The target is a DUF4258 domain-containing protein from Bacteroidota.

Target sequence: MAPKKNERRDPSYVREQGEREARGRKTRKISFSLIKLVTTQGQTIDEWEKEGLLGMFLKRKQFVSQFTVQQALQYKHIKQYTKVDFPPDSEFVCPKHIFGVVWTVMHITSNSKEVVVGYIEDDVFYVVFLDKEHLFWPSSKKNT

Starting minibinder sequence: SESEEDESELQQERQLILNIVNRMKARGASKGKIIKILKLLLAGSDEKIEPFLENLIEEIKKS

This is the structural model for those sequences.
């Protein structure tokens, strides 16, 4: 931690950085990361690969990644749970190292219950749980 | 430090991908099938993992 302050003394440079970041969020497409995956709840990648679910998830990821986060929400490709921090009736337990996020789900097909669960930060969907039985938020299966 | 945890998490993701490849090889999956899965992993992935996946695909093509 020892950033040089003289690189940030120019007010027009700082303002321009903020404007570029805001514009990027309007046009940047959603991307996905497995870096935060938790294997102690739900399923593992190996289990999904063996069951054919990994391929389904990856194809859905490819499709959804052509949209911005705002478009993905608008078109219902992903859903966010903004009323609670973590679903109180969930079969899952909130990981202690993940806090202050808006929990988000994405179905891996259009016609079955399997979901991936995670959160979005800087236009990246961080997948946290693989949930083939849709037990993360059981009440959401009744459509709102 | 945050950068050291980020590097550790990225290394864990790299190892997860390598484990997928290794288990597919152990089941007798063809080179072409493994490359197809890696290309699907690459599509829409976070930019931090892209160079690793691209390099891994090329290594498998040459093996």
């Amino acid at each position: 931690m020892a950033p040089k302050k003289n690189e940030r003394r120019d007010p027009s440079y700082v303002r321009e950085q903020g404007e570029r970041e805001a514009r990027g969020r309007k046009t940047r497409k959603i991307s996905f990361s497995l870096i935060k995956l938790v294997t102690t709840q739900g399923q593992t990648i190996d289990e999904w690969e063996k069951e054919g679910l990994l391929g389904m998830f990856l194809k859905r990821k490819q499709f959804v990644s052509q949209f911005t986060v705002q478009q993905a929400l608008q078109y219902k490709h992903i859903k966010q749970y903004t009323k609670v921090d973590f679903p109180p009736d969930s079969e899952f337990v909130c990981p202690k190292h993940i806090f202050g996020v808006v929990w988000t789900v994405m179905h891996i097909t259009s016609n079955s219950k399997e979901v991936v669960v995670g959160y979005i930060e800087d236009d990246v969907f961080y997948v946290v749980f693989l949930d083939k039985e849709h037990l993360f938020w059981p009440s959401s299966k009744k459509n709102t | 430090s945050e950068s050291e945890e980020d590097e550790s998490e990225l290394q864990q993701e790299r190892q997860l991908i390598l484990n997928i490849v290794n288990r597919m090889k152990a089941r007798g999956a063809s080179k072409g099938k493994i490359i197809k899965i890696l290309k699907l992993l690459l599509a829409g992935s976070d930019e931090k993992i892209e160079p690793f996946l691209e390099n891994l695909i090329e290594e498998i093509k040459k093996s």

All structures and outcomes described here were predicted by modelling, and none was checked by experiment.

The first trial was A43R. Binder A43, in the loop after the second helix, rested against target Q62 and hydrogen-bonded through its backbone to target K61. The replacement likely made the binder a much looser one than the starting design. No reliable bound arrangement emerged, so arginine's contacts were unknown. A long, positive side chain may have been hard to fit where a methyl group had sat, especially beside a lysine. The starting sequence remained the working design.

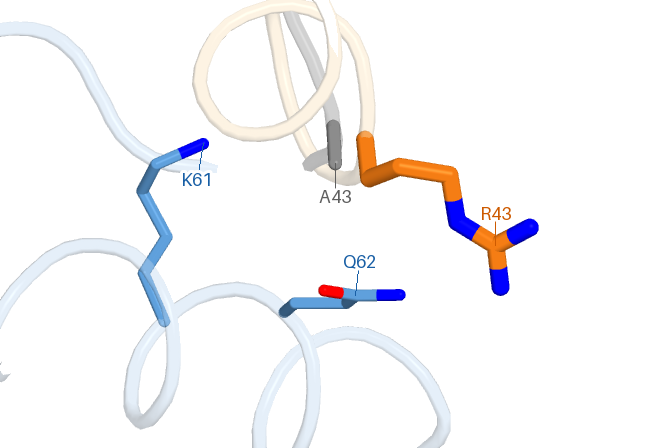
A43R near target K61 and Q62, with the old side chain in gray, the new one in orange and the target's residues in blue. Here and below, any dashes link polar atoms that lie close in one sampled model; only those that persist from model to model count as bonds in the text.

The next trial, G44I, changed the neighbouring loop residue, whose backbone hydrogen-bonded to that of F32 in a target strand. Much weaker binding was computed, and the replacement was dropped. The model could not settle on a complex. Glycine permits close approaches and backbone angles that a branched residue resists, so isoleucine probably disturbed the pairing with the strand.

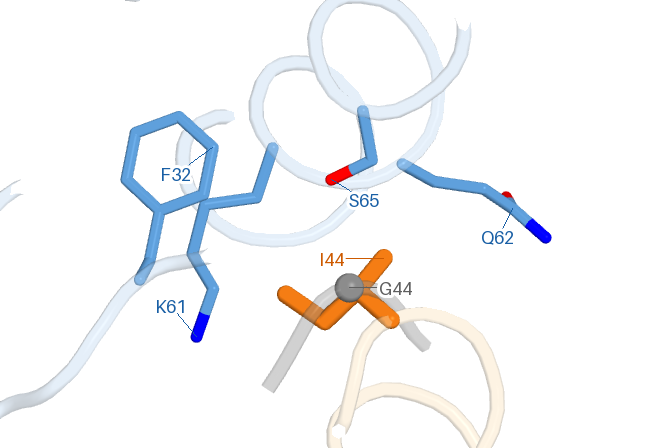
G44I with target F32, K61, Q62 and S65.

L40A shortened a leucine in the binder's second helix that lay against target L58 and K59 and made a backbone hydrogen bond to target K61. This was predicted to weaken the interaction greatly, and the binder's placement became uncertain. Alanine could in principle keep the backbone bond, which pointed to lost hydrophobic packing as the likely cost.

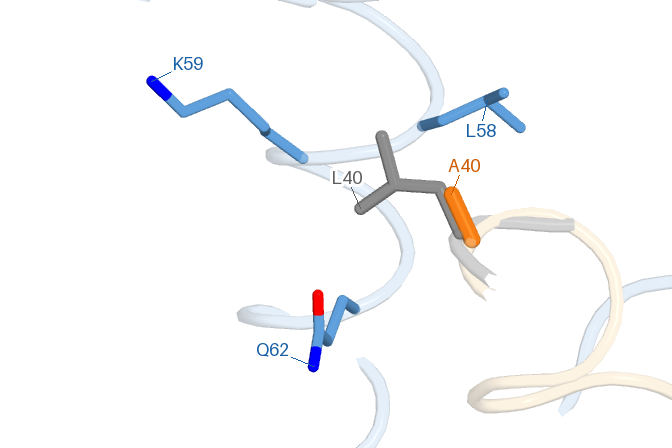
L40A with target L58, K59 and Q62.

L40Q put a polar side chain of similar size in place of the same leucine. The variant was predicted to bind the target worse than the working design, again without a trustworthy structure. The decline was smaller than with alanine, suggesting that glutamine's length made up for part of the loss, although an amide was a poor partner for target L58. Leucine stayed.

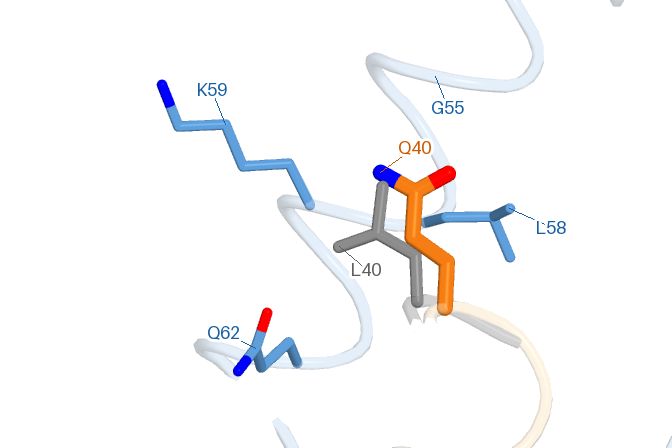
L40Q with target G55, L58, K59 and Q62.

A43E introduced a negative charge at the binder alanine next to target K61 and Q62. With this replacement, the complex was expected to be far less stable. It could not be modelled with confidence, even though glutamate might have seemed a natural partner for the lysine. Since both charges had fared badly, limited room or the cost of burying a charge seemed a better explanation than its sign, and alanine was retained.

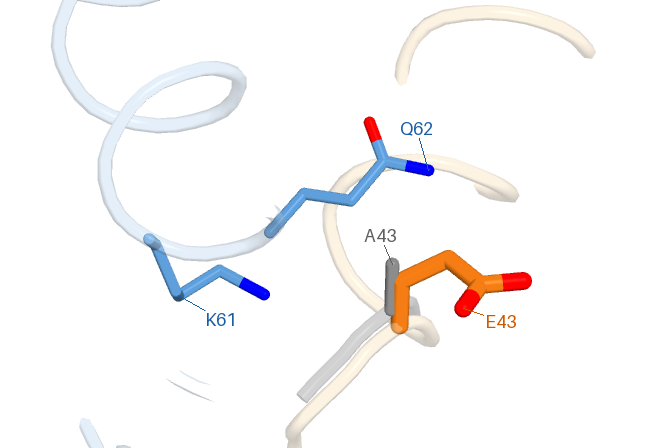
A43E with target K61 and Q62.

I37T altered a residue of the binder's second helix that only grazed target L58. It likely left the binder neither tighter nor looser than the working design, and was not adopted. Threonine grazed L58 too, while binder L16 picked up contact with target L34. In this arrangement, isoleucine apparently contributed little packing that could be lost.

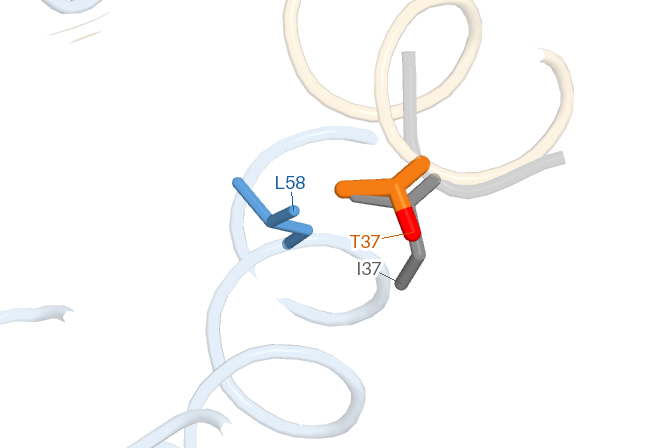
I37T with target L58.

L10A trimmed a leucine in the binder's first helix that made only glancing contact with target I35. Much tighter binding was computed, and this variant became the working design. Alanine had no persistent contact of its own, but the helix's other contacts changed. Binder Q12 now met target I35, binder L16 met target L34, and binder M24 met target E49. Meanwhile, binder E9 lost its packing and salt bridge with target K36, and binder E13 lost its hydrogen bond to the backbone of target L34. Removing the leucine may have let the helix settle more favorably, although the contacts alone did not explain so large a gain.

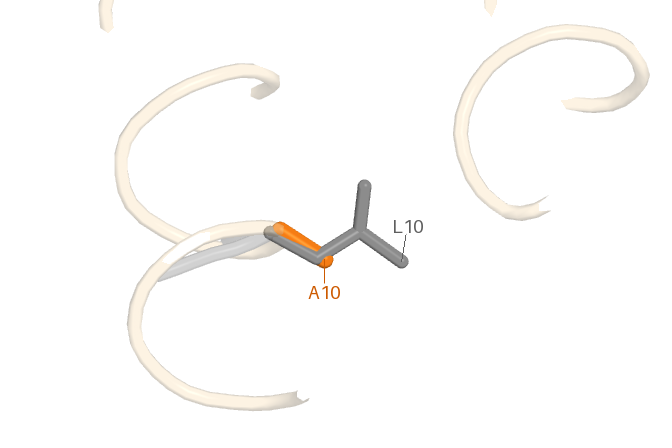
L10A, with the old binder laid onto the new pose and no target residue close enough to be drawn.

D46H changed a binder loop aspartate that had no lasting contact with the target in the working design. The replacement was predicted to weaken the interaction sharply and was discarded. Histidine brushed target S31, F32 and V124. Binder E13 gained contact with target S33, and binder L41 and G44 gained backbone hydrogen bonds to target K61 and F32, respectively, but binder L16 came away from target I45. That hydrophobic loss may have mattered, or aspartate may have supported the loop's shape; the contacts gave no clear answer.

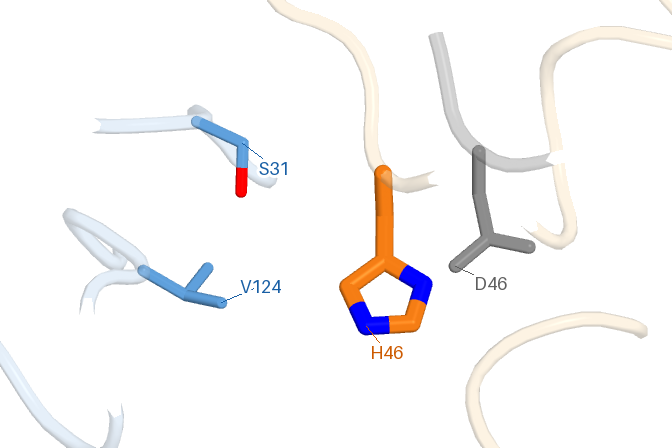
D46H with target S31 and V124.

K33L removed a lysine in the binder's second helix that formed a salt bridge with target E49. The variant was predicted to bind far worse, and no dependable complex was obtained. Leucine could not pair with a carboxylate, so the likely cause was the loss of a positive charge facing this acidic part of the target. Lysine was kept.

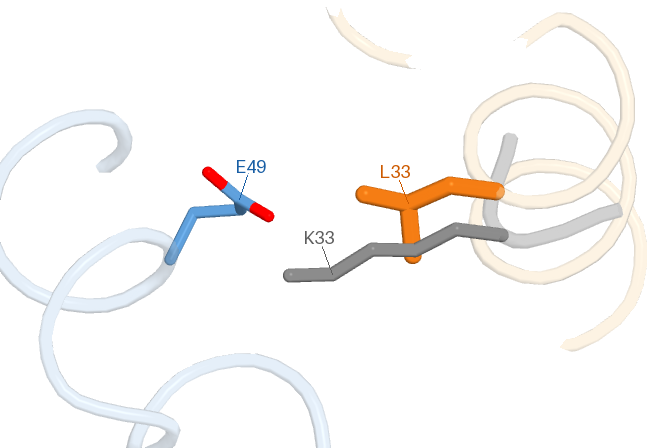
K33L with target E49.

A43I placed a branched hydrophobic side chain at the binder alanine that touched target Q62 and hydrogen-bonded to target K61. The complex was expected to be much less stable than with the working design, and its geometry was left unresolved. Positive, negative and nonpolar replacements had now all been rejected here. Each was larger than alanine, making lack of space the simplest common explanation.

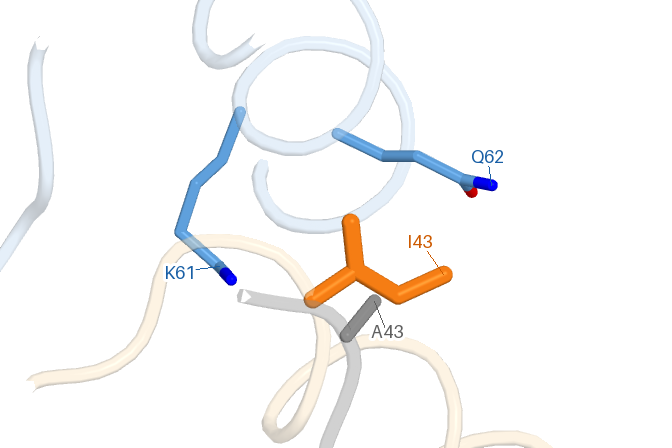
A43I with target K61 and Q62.

E13I changed a glutamate in the binder's first helix that hydrogen-bonded to target S33 and leaned on target I35. It likely made the binder far looser and was set aside. The model found no convincing way to dock it. Although isoleucine might have suited I35, it could not make the side-chain hydrogen bond, and its branching close to the backbone may have fitted poorly in the helix.

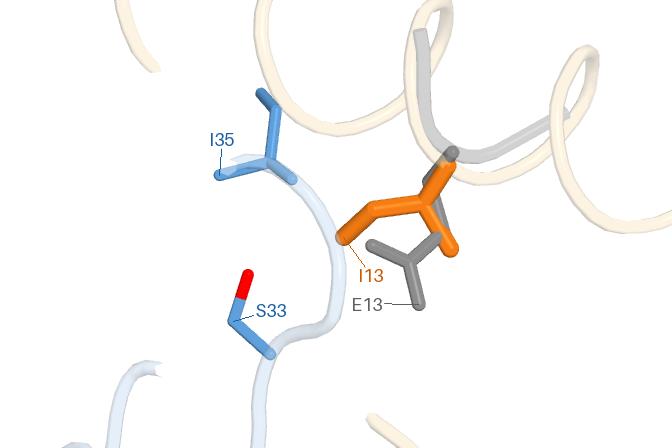
E13I with target S33 and I35.

I37T was then tried in the L10A background, where binder I37 nestled against target L54 and L58. Much weaker binding was computed, so isoleucine stayed. Threonine made only a faint contact with L58. The same replacement had been about neutral when I37 scarcely reached the target; now it probably removed useful hydrophobic packing. A position's tolerance could thus depend on the rest of the design.

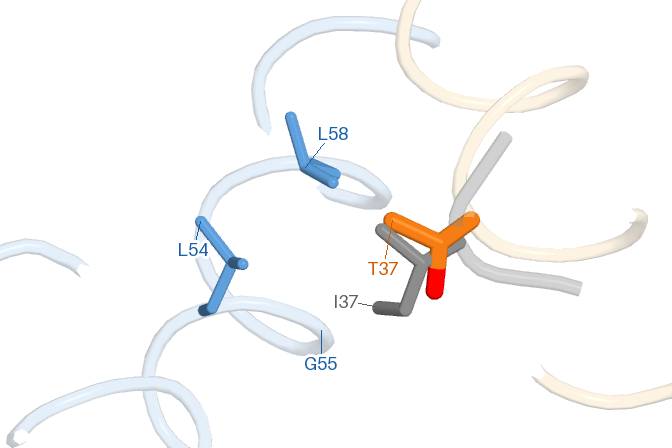
I37T with target L54, G55 and L58.

I20K put a charge into the binder's first helix, where isoleucine lay against target I45. This was predicted to weaken the interaction severely and was not kept. The binder took up a different pose, with the lysine forming a salt bridge to target D85 and a hydrogen bond to the backbone of target V101. The hydrophobic spot at I45 probably could not accommodate a charge, and the polar contacts found elsewhere did not appear to compensate.

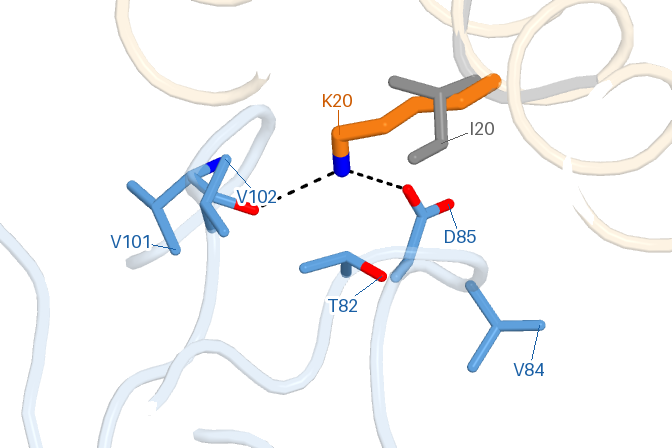
I20K with target T82, V84, D85, V101 and V102, with the old binder laid onto the new pose.

M24W enlarged a methionine in the binder's first helix that rested on target E49. The variant was predicted to bind worse, leaving the working design unchanged. Tryptophan hydrogen-bonded to E49, binder E9 regained its salt bridge with target K36, and binder E13 traded its hydrogen bond with target S33 for packing and a hydrogen bond at target L34. However, binder Q12 and L16 lost their contacts with target I35 and L34, respectively. The rigid ring may have pushed the helix back toward its starting arrangement, undoing part of what L10A had brought.

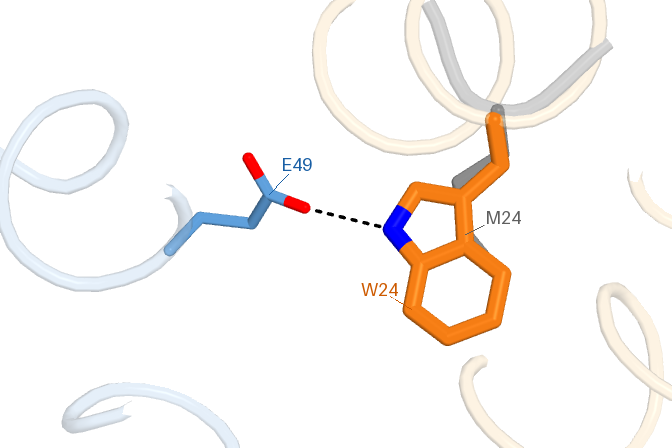
M24W with target E49, with the old binder laid onto the new pose.

A29R lengthened an alanine in the loop between the binder's first and second helices, which had no consistent contact with the target. With this replacement, the complex was expected to be more stable, and L10A+A29R became the working design. Arginine lay along target E49 and formed a salt bridge with it. This seemingly outweighed losing the hydrogen bond from binder E13 to target S33 and the contact of binder I37 with target L54. The loop apparently had room for a long side chain, within reach of a complementary charge.

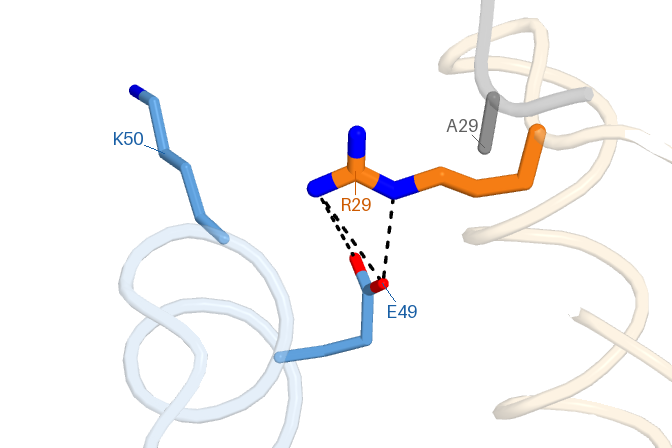
A29R with target E49 and K50.

Q12V replaced a glutamine in the binder's first helix that sat against target I35. The binder was likely about as tight as the working design, and the replacement was not carried forward. Valine kept the contact with I35, while binder L16 lost touch with target I45. Either the two side chains served about equally well, or a small local benefit was offset by that loss.

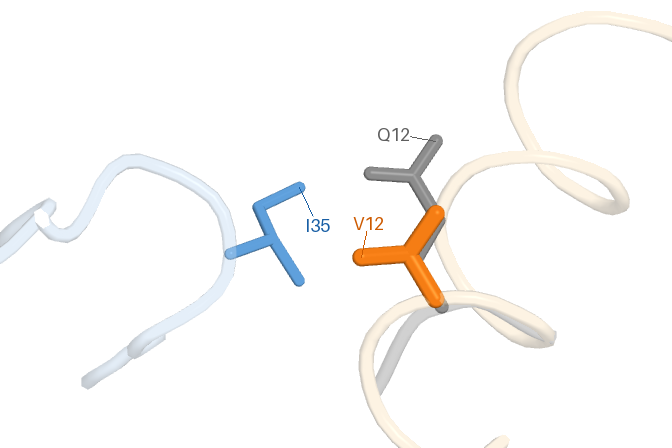
Q12V with target I35.

R27L changed an arginine in the binder's first helix that formed salt bridges with target D46 and E49 and lay against target K50. Weaker binding was computed, and arginine was retained. Leucine preserved the contact with K50 but neither salt bridge. New hydrogen bonds, from binder E9 to target Y126 and from binder E13 to target S33, apparently did not make up for them. As with K33L, removing a positive charge near target E49 seemed costly.

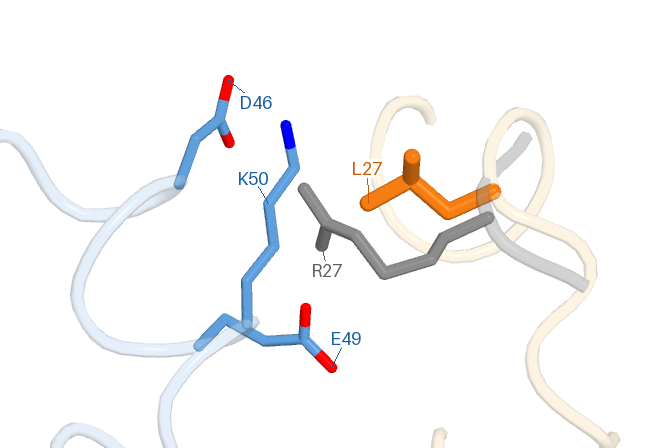
R27L with target D46, E49 and K50.

The best design overall was L10A+A29R, which had a confidently modelled interface and was predicted to bind far better than the starting design.

Final sequence: SESEEDESEAQQERQLILNIVNRMKARGRSKGKIIKILKLLLAGSDEKIEPFLENLIEEIKKS

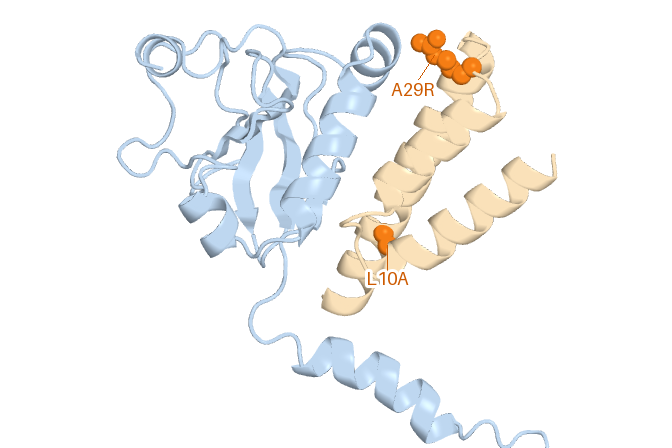
The whole final complex, with the target in pale blue, the binder in pale orange and the side chains that differ from the start as orange spheres.

Taken together, the predictions favored a binder that combined hydrophobic packing, positive charge and a closely fitting loop. Binder L16 and I20 covered target I45, with L16 also reaching target L34, while binder I37, L40 and L41 gathered on target L58. Polar or shorter replacements were unfavorable at binder positions 20 and 40, and at 37 once it was engaged. The acidic patch of target D46 and E49 called for long, positive side chains: binder R23, R27 and R29 supplied salt bridges in the final model, and both R27 and K33 were preferred to leucine.

Small residues were favored at binder A43 and G44, whose backbones bonded to target K61 and F32, and alanine was preferred to leucine at binder position 10. Beside target I35, binder position 12 accepted glutamine or valine, whereas position 13 did better with glutamate than isoleucine. The predictions argued against enlarging A43 or G44, putting tryptophan at binder position 24 or histidine at binder position 46, and treating a new hydrogen bond or salt bridge as a gain without checking what packing had been lost.